# Interface swaps in a minibinder against an AbrB family regulator

The target was an AbrB family transcriptional regulator from Thermoprotei.

Target sequence: MVKIEELVRVDSKGRITIPLTIREALDIREGMFVVVVGDRDKKEIVITPLPVSAKLVRLMMRIEDRPGVLAEITKYLADYGADIVMTKCVVIKRGDIAECEIIVDVSKTDIKQPSLIADKLKMLESVKNIEAVWFTG

Starting binder sequence: DDDDEVEVEVIVILNGKVYVRRFTVKKSVKYLYVYVNGLKLTVYIDRDDDYYYFYVNLRGVNIFVRVYPDAFRR

All structures and binding effects described here were predicted by computation, not measured.

## The target's helix and neighbouring strands

The first mutant combined I11T, G16Y and Y51E. Binder Ile11 had rested against Leu70 and Ala71 of the target's helix, Gly16 had grazed target Ala78 and Asp83, and Tyr51 had lain on target Val90. When these swaps were introduced into the starting design, predicted binding was weakened, so the start remained the running best. The mutant could not be placed reliably on the target. Threonine, smaller and more polar than isoleucine, may have suited the nonpolar helix surface poorly.

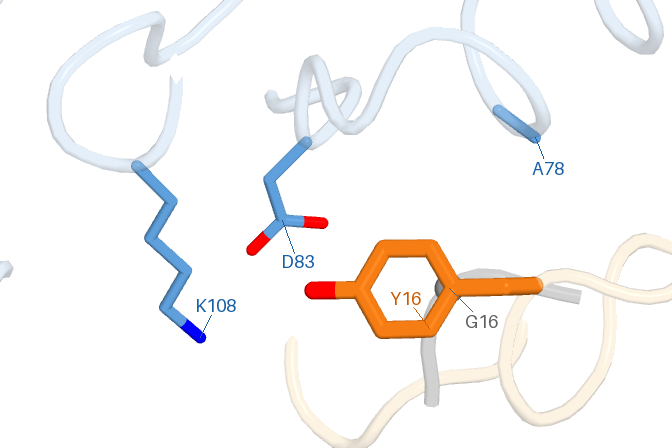
G16Y near target Ala78, Asp83 and Lys108, with the old residue in gray, the new side chain in orange and target residues in blue. Throughout, dashed lines are the polar contacts of just the one model drawn; the discussion ignores those that don't recur across predictions.

I11M, Y51R and R66S altered the same Ile11 and Tyr51 contacts, along with a salt bridge from binder Arg66 to target Asp65. Swapped into the running best, they impaired predicted binding and were dropped. No dependable bound structure emerged, but serine cannot form a salt bridge, which was one possible cost.

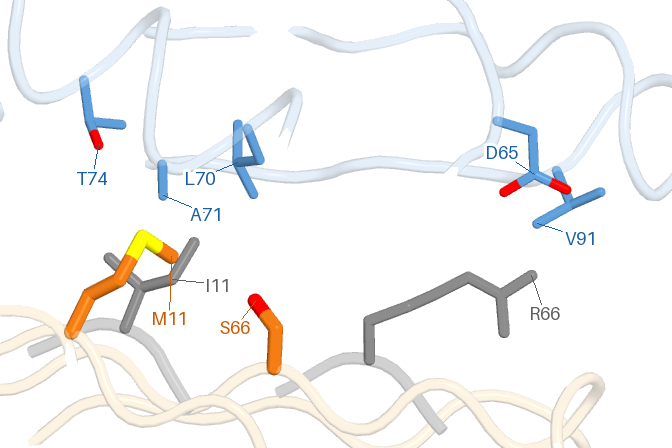
I11M and R66S with target Asp65, Leu70, Ala71, Thr74 and Val91.

Consider I13N, D46E and V56I. Binder Ile13 had contacted target Ile84, Asp46 had paired with target Arg40, and Val56 had met target Val37. Predicted affinity was neither raised nor lowered, and the running best stood. Glu46 kept the salt bridge, Asn13 and Ile56 made only glancing contacts, and binder Ile11 gained target Thr74, perhaps offsetting the looser packing.

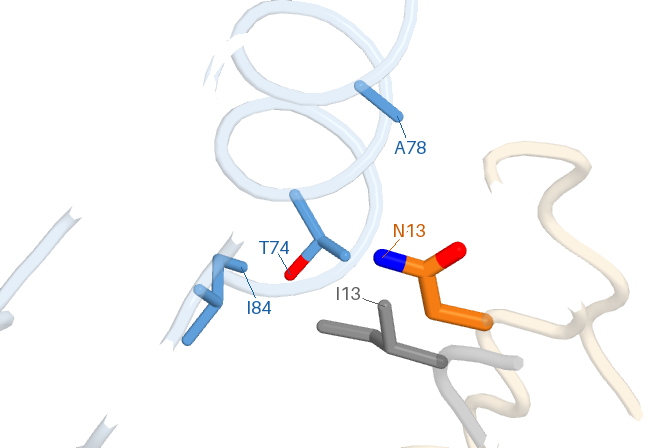
I13N with target Thr74, Ala78 and Ile84.

The next mutant carried Y52D, F54T and Y55M. Binder Tyr52 had hydrogen-bonded to target Asp65, paired backbones with Cys89, and nestled among Leu70, Cys89, Val91 and Ala98. Phe54 had brushed target Met86 and Thr87, and Tyr55 had contacted target Val37. In silico, the swaps left affinity about the same, and they were not kept. The binding geometry was uncertain, so contacts could not explain why losing three aromatic rings was tolerated.

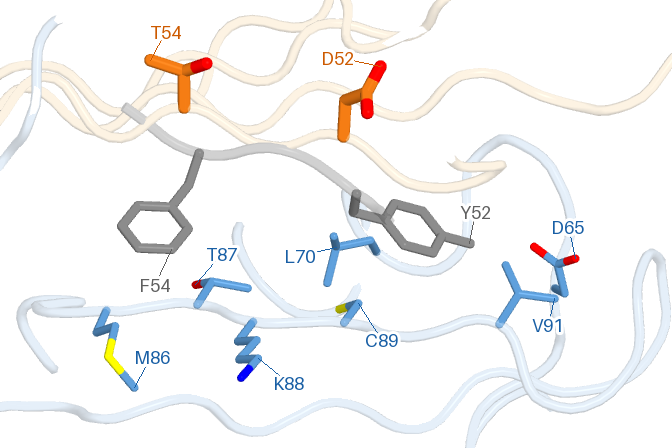
Y52D and F54T with target Asp65, Leu70, Met86, Thr87, Cys89 and Val91.

## The Pro67 loop and the Thr87 strand

E9A and Y68E changed two binder residues facing one target loop: Glu9 had hydrogen-bonded to the backbone of its Gly68, and Tyr68 had covered its Arg66 and Pro67. The variant was predicted to bind worse and was discarded. Its placement was unresolved, although alanine cannot make that side-chain hydrogen bond, and glutamate probably covered proline less well than a ring did.

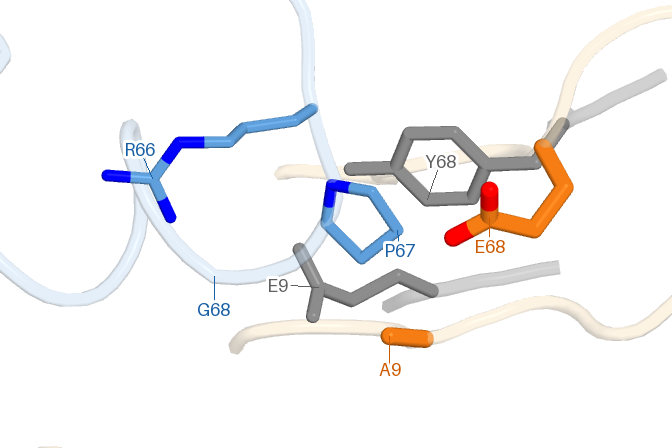
Y68E and E9A, laid onto the earlier design's pose, with target Arg66, Pro67 and Gly68.

R22Y, L58D and F64L came next. Binder Arg22 had skimmed target Gly68, Leu58 had lacked a stable contact, and Phe64 had leaned on target Thr87. The mutations boosted predicted affinity, and this mutant became the running best. Leu64 retained Thr87, Tyr22 lightly touched target Pro67 and Gly68, and Asp58 still had no regular partner, while binder Pro69 lost target Arg94. These changes did not readily explain the gain.

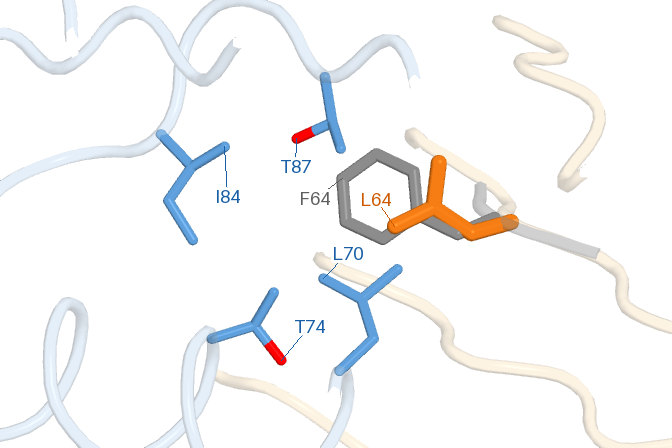
F64L with target Leu70, Thr74, Ile84 and Thr87.

Y55M was then tested alone, in a design where binder Tyr55 had no persistent target contact. When it was introduced into the running best, predicted binding was left essentially unchanged, and it was not retained. Met55 likewise found no partner, which probably explained the indifference.

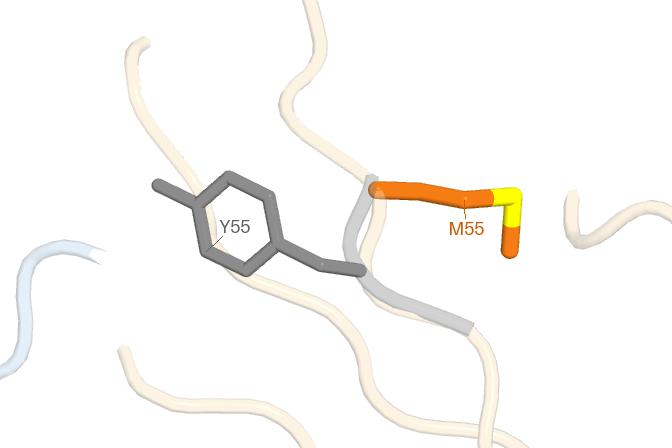
Y55M, with the old binder laid onto the new pose and no target residue near enough to draw.

Another mutant joined G16K, D50Q and Y68M. Binder Gly16 had grazed target Ala78 and Asp83, and Asp50 had grazed target Val91 and Arg94. Tyr68 had covered target Arg66 and Pro67 and hydrogen-bonded to the backbone of the former. Swapped into the running best, the changes impaired modelled binding and were dropped. The complex could not be modelled reliably, but this second setback on replacing Tyr68 suggested that the target loop favored an aromatic partner.

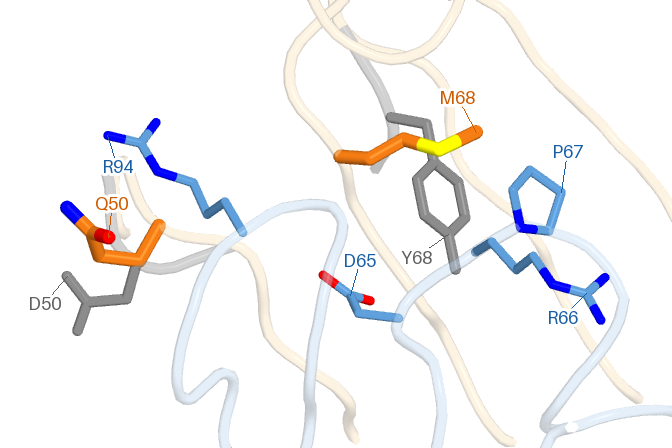
Y68M and D50Q with target Asp65, Arg66, Pro67 and Arg94.

Consider E9W, Y22L and Y53I. Binder Glu9 had lain against target Pro67 while bonding to the Gly68 backbone, Tyr22 had brushed both residues, and Tyr53 had held no lasting contact. Relative to the running best, predicted affinity was greatly lowered, and the mutant was rejected. No trustworthy pose was obtained. Like alanine before it, tryptophan at position 9 could not accept a hydrogen bond as glutamate could, a plausible shared cause.

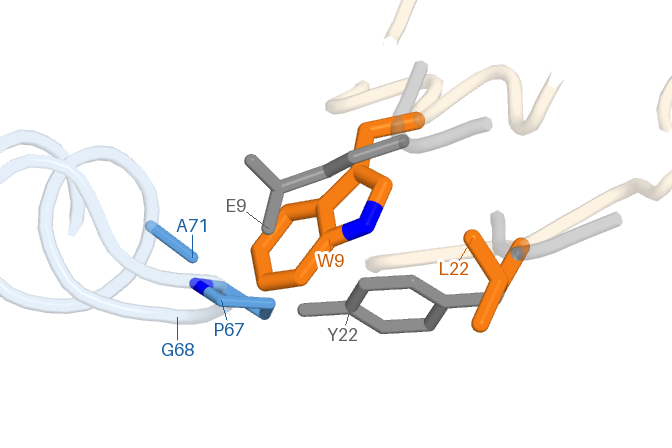
E9W and Y22L with target Pro67, Gly68 and Ala71.

Y55M returned alongside Y68W. Binder Tyr55 had been unengaged, whereas Tyr68 had held target Arg66 and Pro67. In silico, the pair raised affinity, and both swaps entered the running best. Trp68 spread across target Asp65, Arg66 and Pro67 without tyrosine's hydrogen bond, and Met55 reached target Met86 and Thr87. Because Y55M alone had been neutral, the larger ring was the likelier source of the gain, although the two may have cooperated.

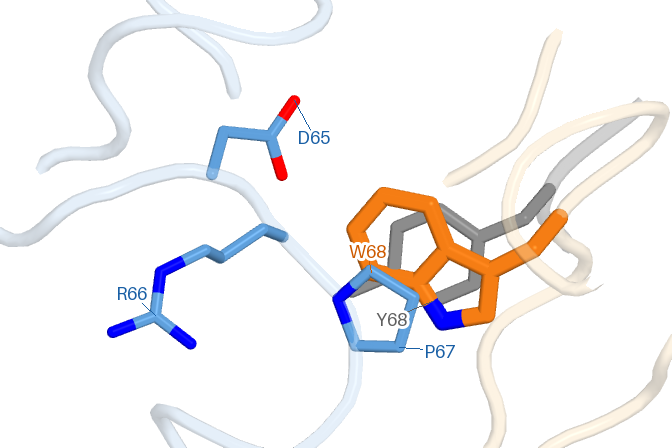
Y68W with target Asp65, Arg66 and Pro67.

## Around Leu70 and the rim of the interface

I11F and L64K replaced two binder residues that shared target Leu70, with Ile11 also contacting target Ala71 and Leu64 target Thr87. The variant was predicted to bind far worse and was set aside. It had no well-defined position on the target. Lysine may have brought a charge into a largely nonpolar patch, and phenylalanine may have fitted the helix less well than isoleucine.

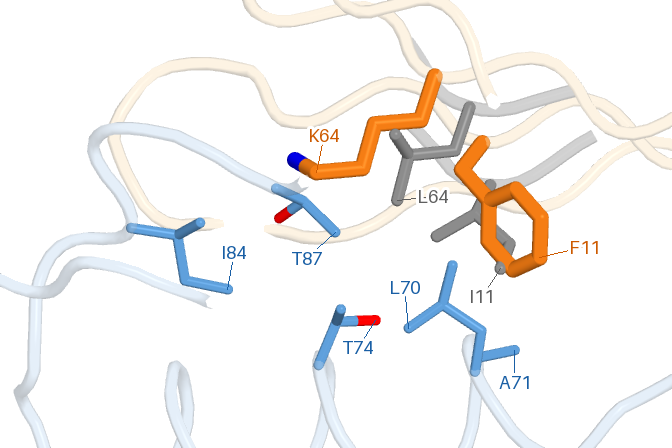
I11F and L64K with target Leu70, Ala71, Thr74, Ile84 and Thr87.

N15R altered a binder loop residue with no consistent target contact. The mutation boosted predicted affinity and was carried forward. Arg15 made no consistent contact either, but the binder shifted on the target, so that its Tyr52 gained target Leu70 and its Met55 lost target Thr87. The benefit was therefore probably indirect.

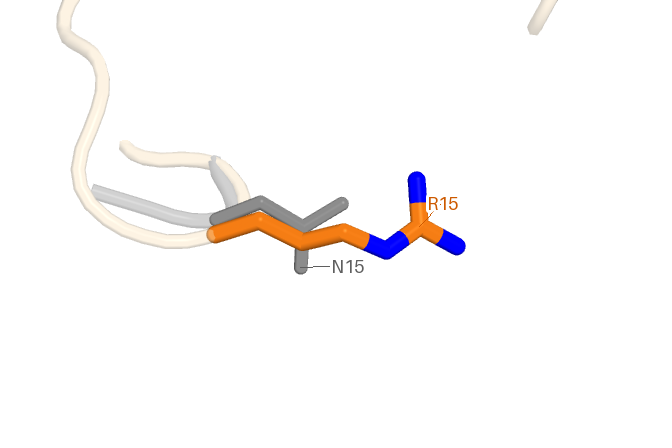
N15R, with no target residue near enough to draw.

## The strands around Val85 and the target's loops

N57R replaced binder Asn57, a strand residue without a regular partner on the target. When it was introduced into the running best, computed binding was left essentially unchanged, and the mutant was not adopted. Arg57 only just reached target Thr48, apparently too little to matter, and binder Ala71 lost its contact with target Pro67.

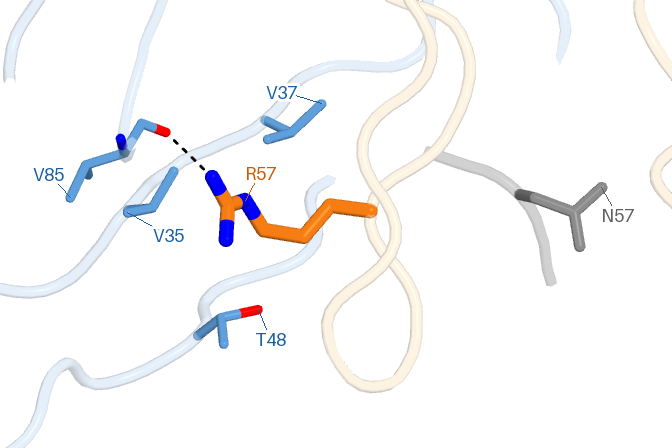
N57R, with the old binder laid onto the new pose, near target Val35, Val37, Thr48 and Val85.

N57R was next combined with E7Y and L32V, and none of the three original residues had engaged the target steadily. Swapped into the running best, the changes boosted predicted binding, and all were kept. Tyr7 settled on target Pro67, Arg57 skimmed target Val37 and Val46, and Val32 remained unengaged. Binder Phe72 gained target Gly95, while binder Ala71 again lost Pro67. An added ring against the proline was a plausible cause, though E7Y was not tested alone.

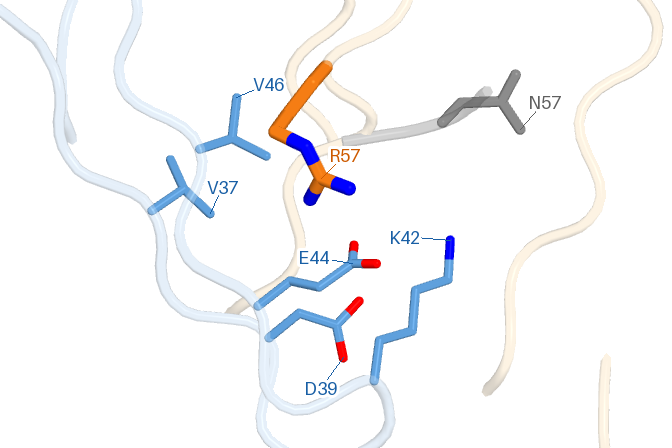
N57R, with the old binder laid onto the new pose, near target Val37, Asp39, Lys42, Glu44 and Val46.

Consider V56Y, N62I and R66K. Binder Val56 had lacked a stable contact, Asn62 had brushed target Ile84 and Val85, and Arg66 had formed the salt bridge to target Asp65. Predicted affinity was neither raised nor lowered, so the running best stood. Tyr56 found no partner, Ile62 touched as lightly as asparagine had, and Lys66 merely grazed target Asp65 and Val91. A new hydrogen bond from binder Arg57 to the target's Val85 backbone may have balanced the lost salt bridge.

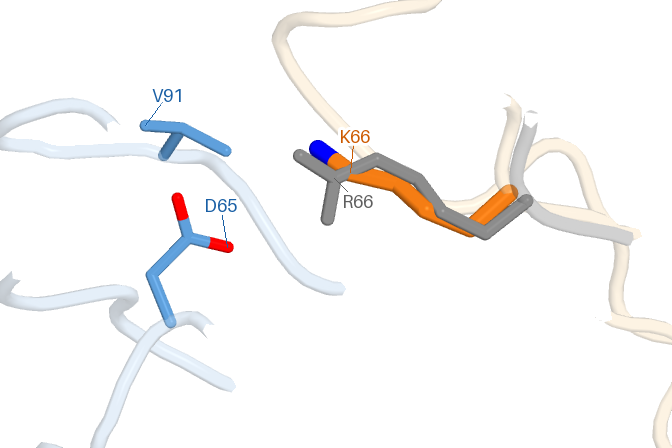
R66K with target Asp65 and Val91.

N62I was also tried with Y52G and D70V. Binder Tyr52 had rested on target Leu70 and Cys89, Asn62 had brushed target Ile84 and Val85, and Asp70 had made no lasting contact. In silico, the swaps raised affinity, giving a new running best. Ile62 now sat against target Val85, whose backbone again bonded to binder Arg57. Gly52 scarcely reached target Val91, and Val70 remained unengaged. The gain may have come from holding Val85 while keeping binder Arg66, but no swap was isolated.

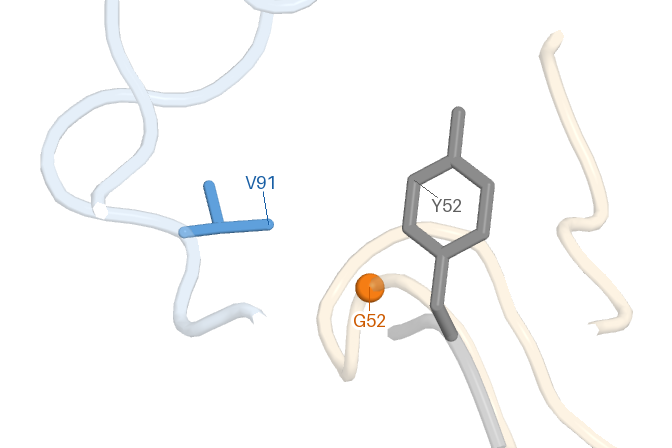
Y52G, with the old binder laid onto the new pose, near target Val91.

Y7R and I62A replaced the binder side chains lying on target Pro67 and Val85, respectively. The variant was predicted to bind far worse and was discarded. Neither new residue held a contact, binder Asp50 lost a salt bridge to target Arg94, and binder Arg57 came away from target Val35. Removing nonpolar packing at two sites probably loosened the wider interface.

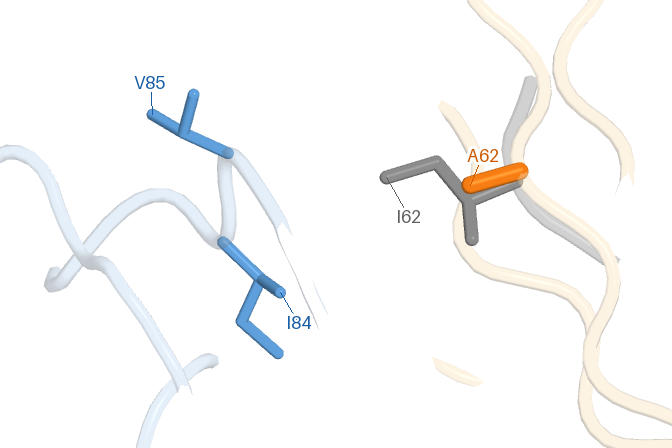
I62A with target Ile84 and Val85.

Y7T and F72L exchanged two binder rings that had rested on target Pro67, with Phe72 also covering target Gly95. The mutations compromised predicted affinity and were not kept. Thr7 had no stable contact, and Leu72 only grazed Pro67. Binder Tyr22 gained a hydrogen bond to the target's Gly68 backbone, but Asp50 again lost target Arg94. The smaller side chains probably left the proline less well covered.

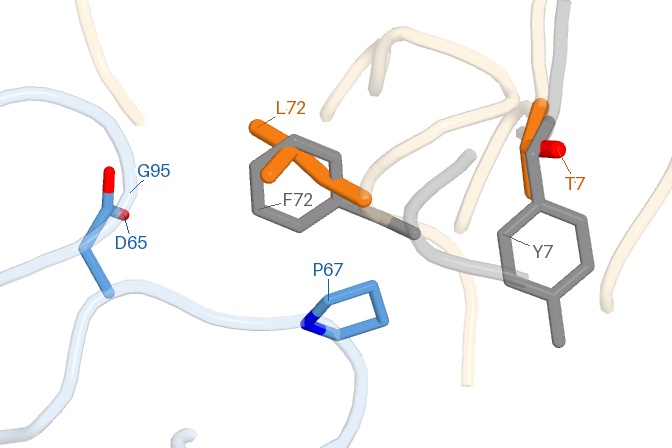
F72L and Y7T with target Asp65, Pro67 and Gly95.

## The whole interface

The best design overall carried E7Y, N15R, R22Y, L32V, Y52G, Y55M, N57R, L58D, N62I, F64L, Y68W and D70V. It was predicted to bind far better than the start, and its interface was modelled with confidence.

Final binder sequence: DDDDEVYVEVIVILRGKVYVRYFTVKKSVKYVYVYVNGLKLTVYIDRDDDYGYFMVRDRGVIILVRVWPVAFRR

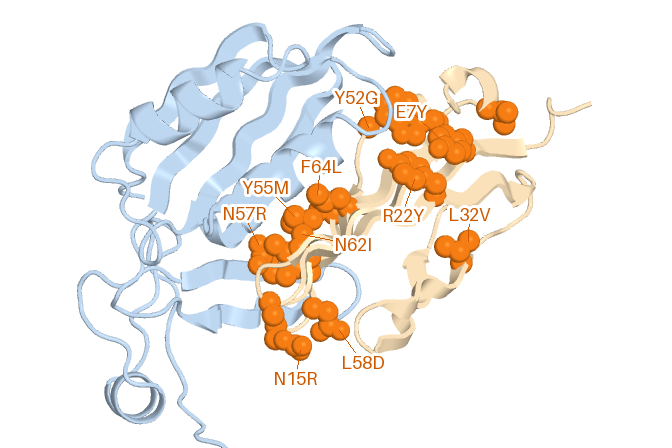
The final complex, with the target in pale blue, the binder in pale orange and side chains that differ from the start as orange spheres.

The predictions favored aromatic side chains around the target's Pro67 loop, supplied by binder Tyr7, Trp68 and Phe72. On the helix and strands they favored branched nonpolar side chains: binder Ile11 on target Leu70 and Ala71, Ile62 on target Val85, and Leu64 on target Thr87. Binder Val18, Val20 and Tyr53 added packing on the helix, and Ile13 met target Ile84. Polar links completed the interface, with binder Glu9 and Arg57 bonding to the backbones of target Gly68 and Val85, and binder Arg66 and Asp50 pairing with target Asp65 and Arg94, respectively.

The predictions disfavored mutants that removed a ring at binder position 7, 68 or 72, replaced Glu9 or Ile11, shortened Ile62 to alanine, or put lysine at position 64. Those swaps all came in combinations, so each individual preference remained an inference.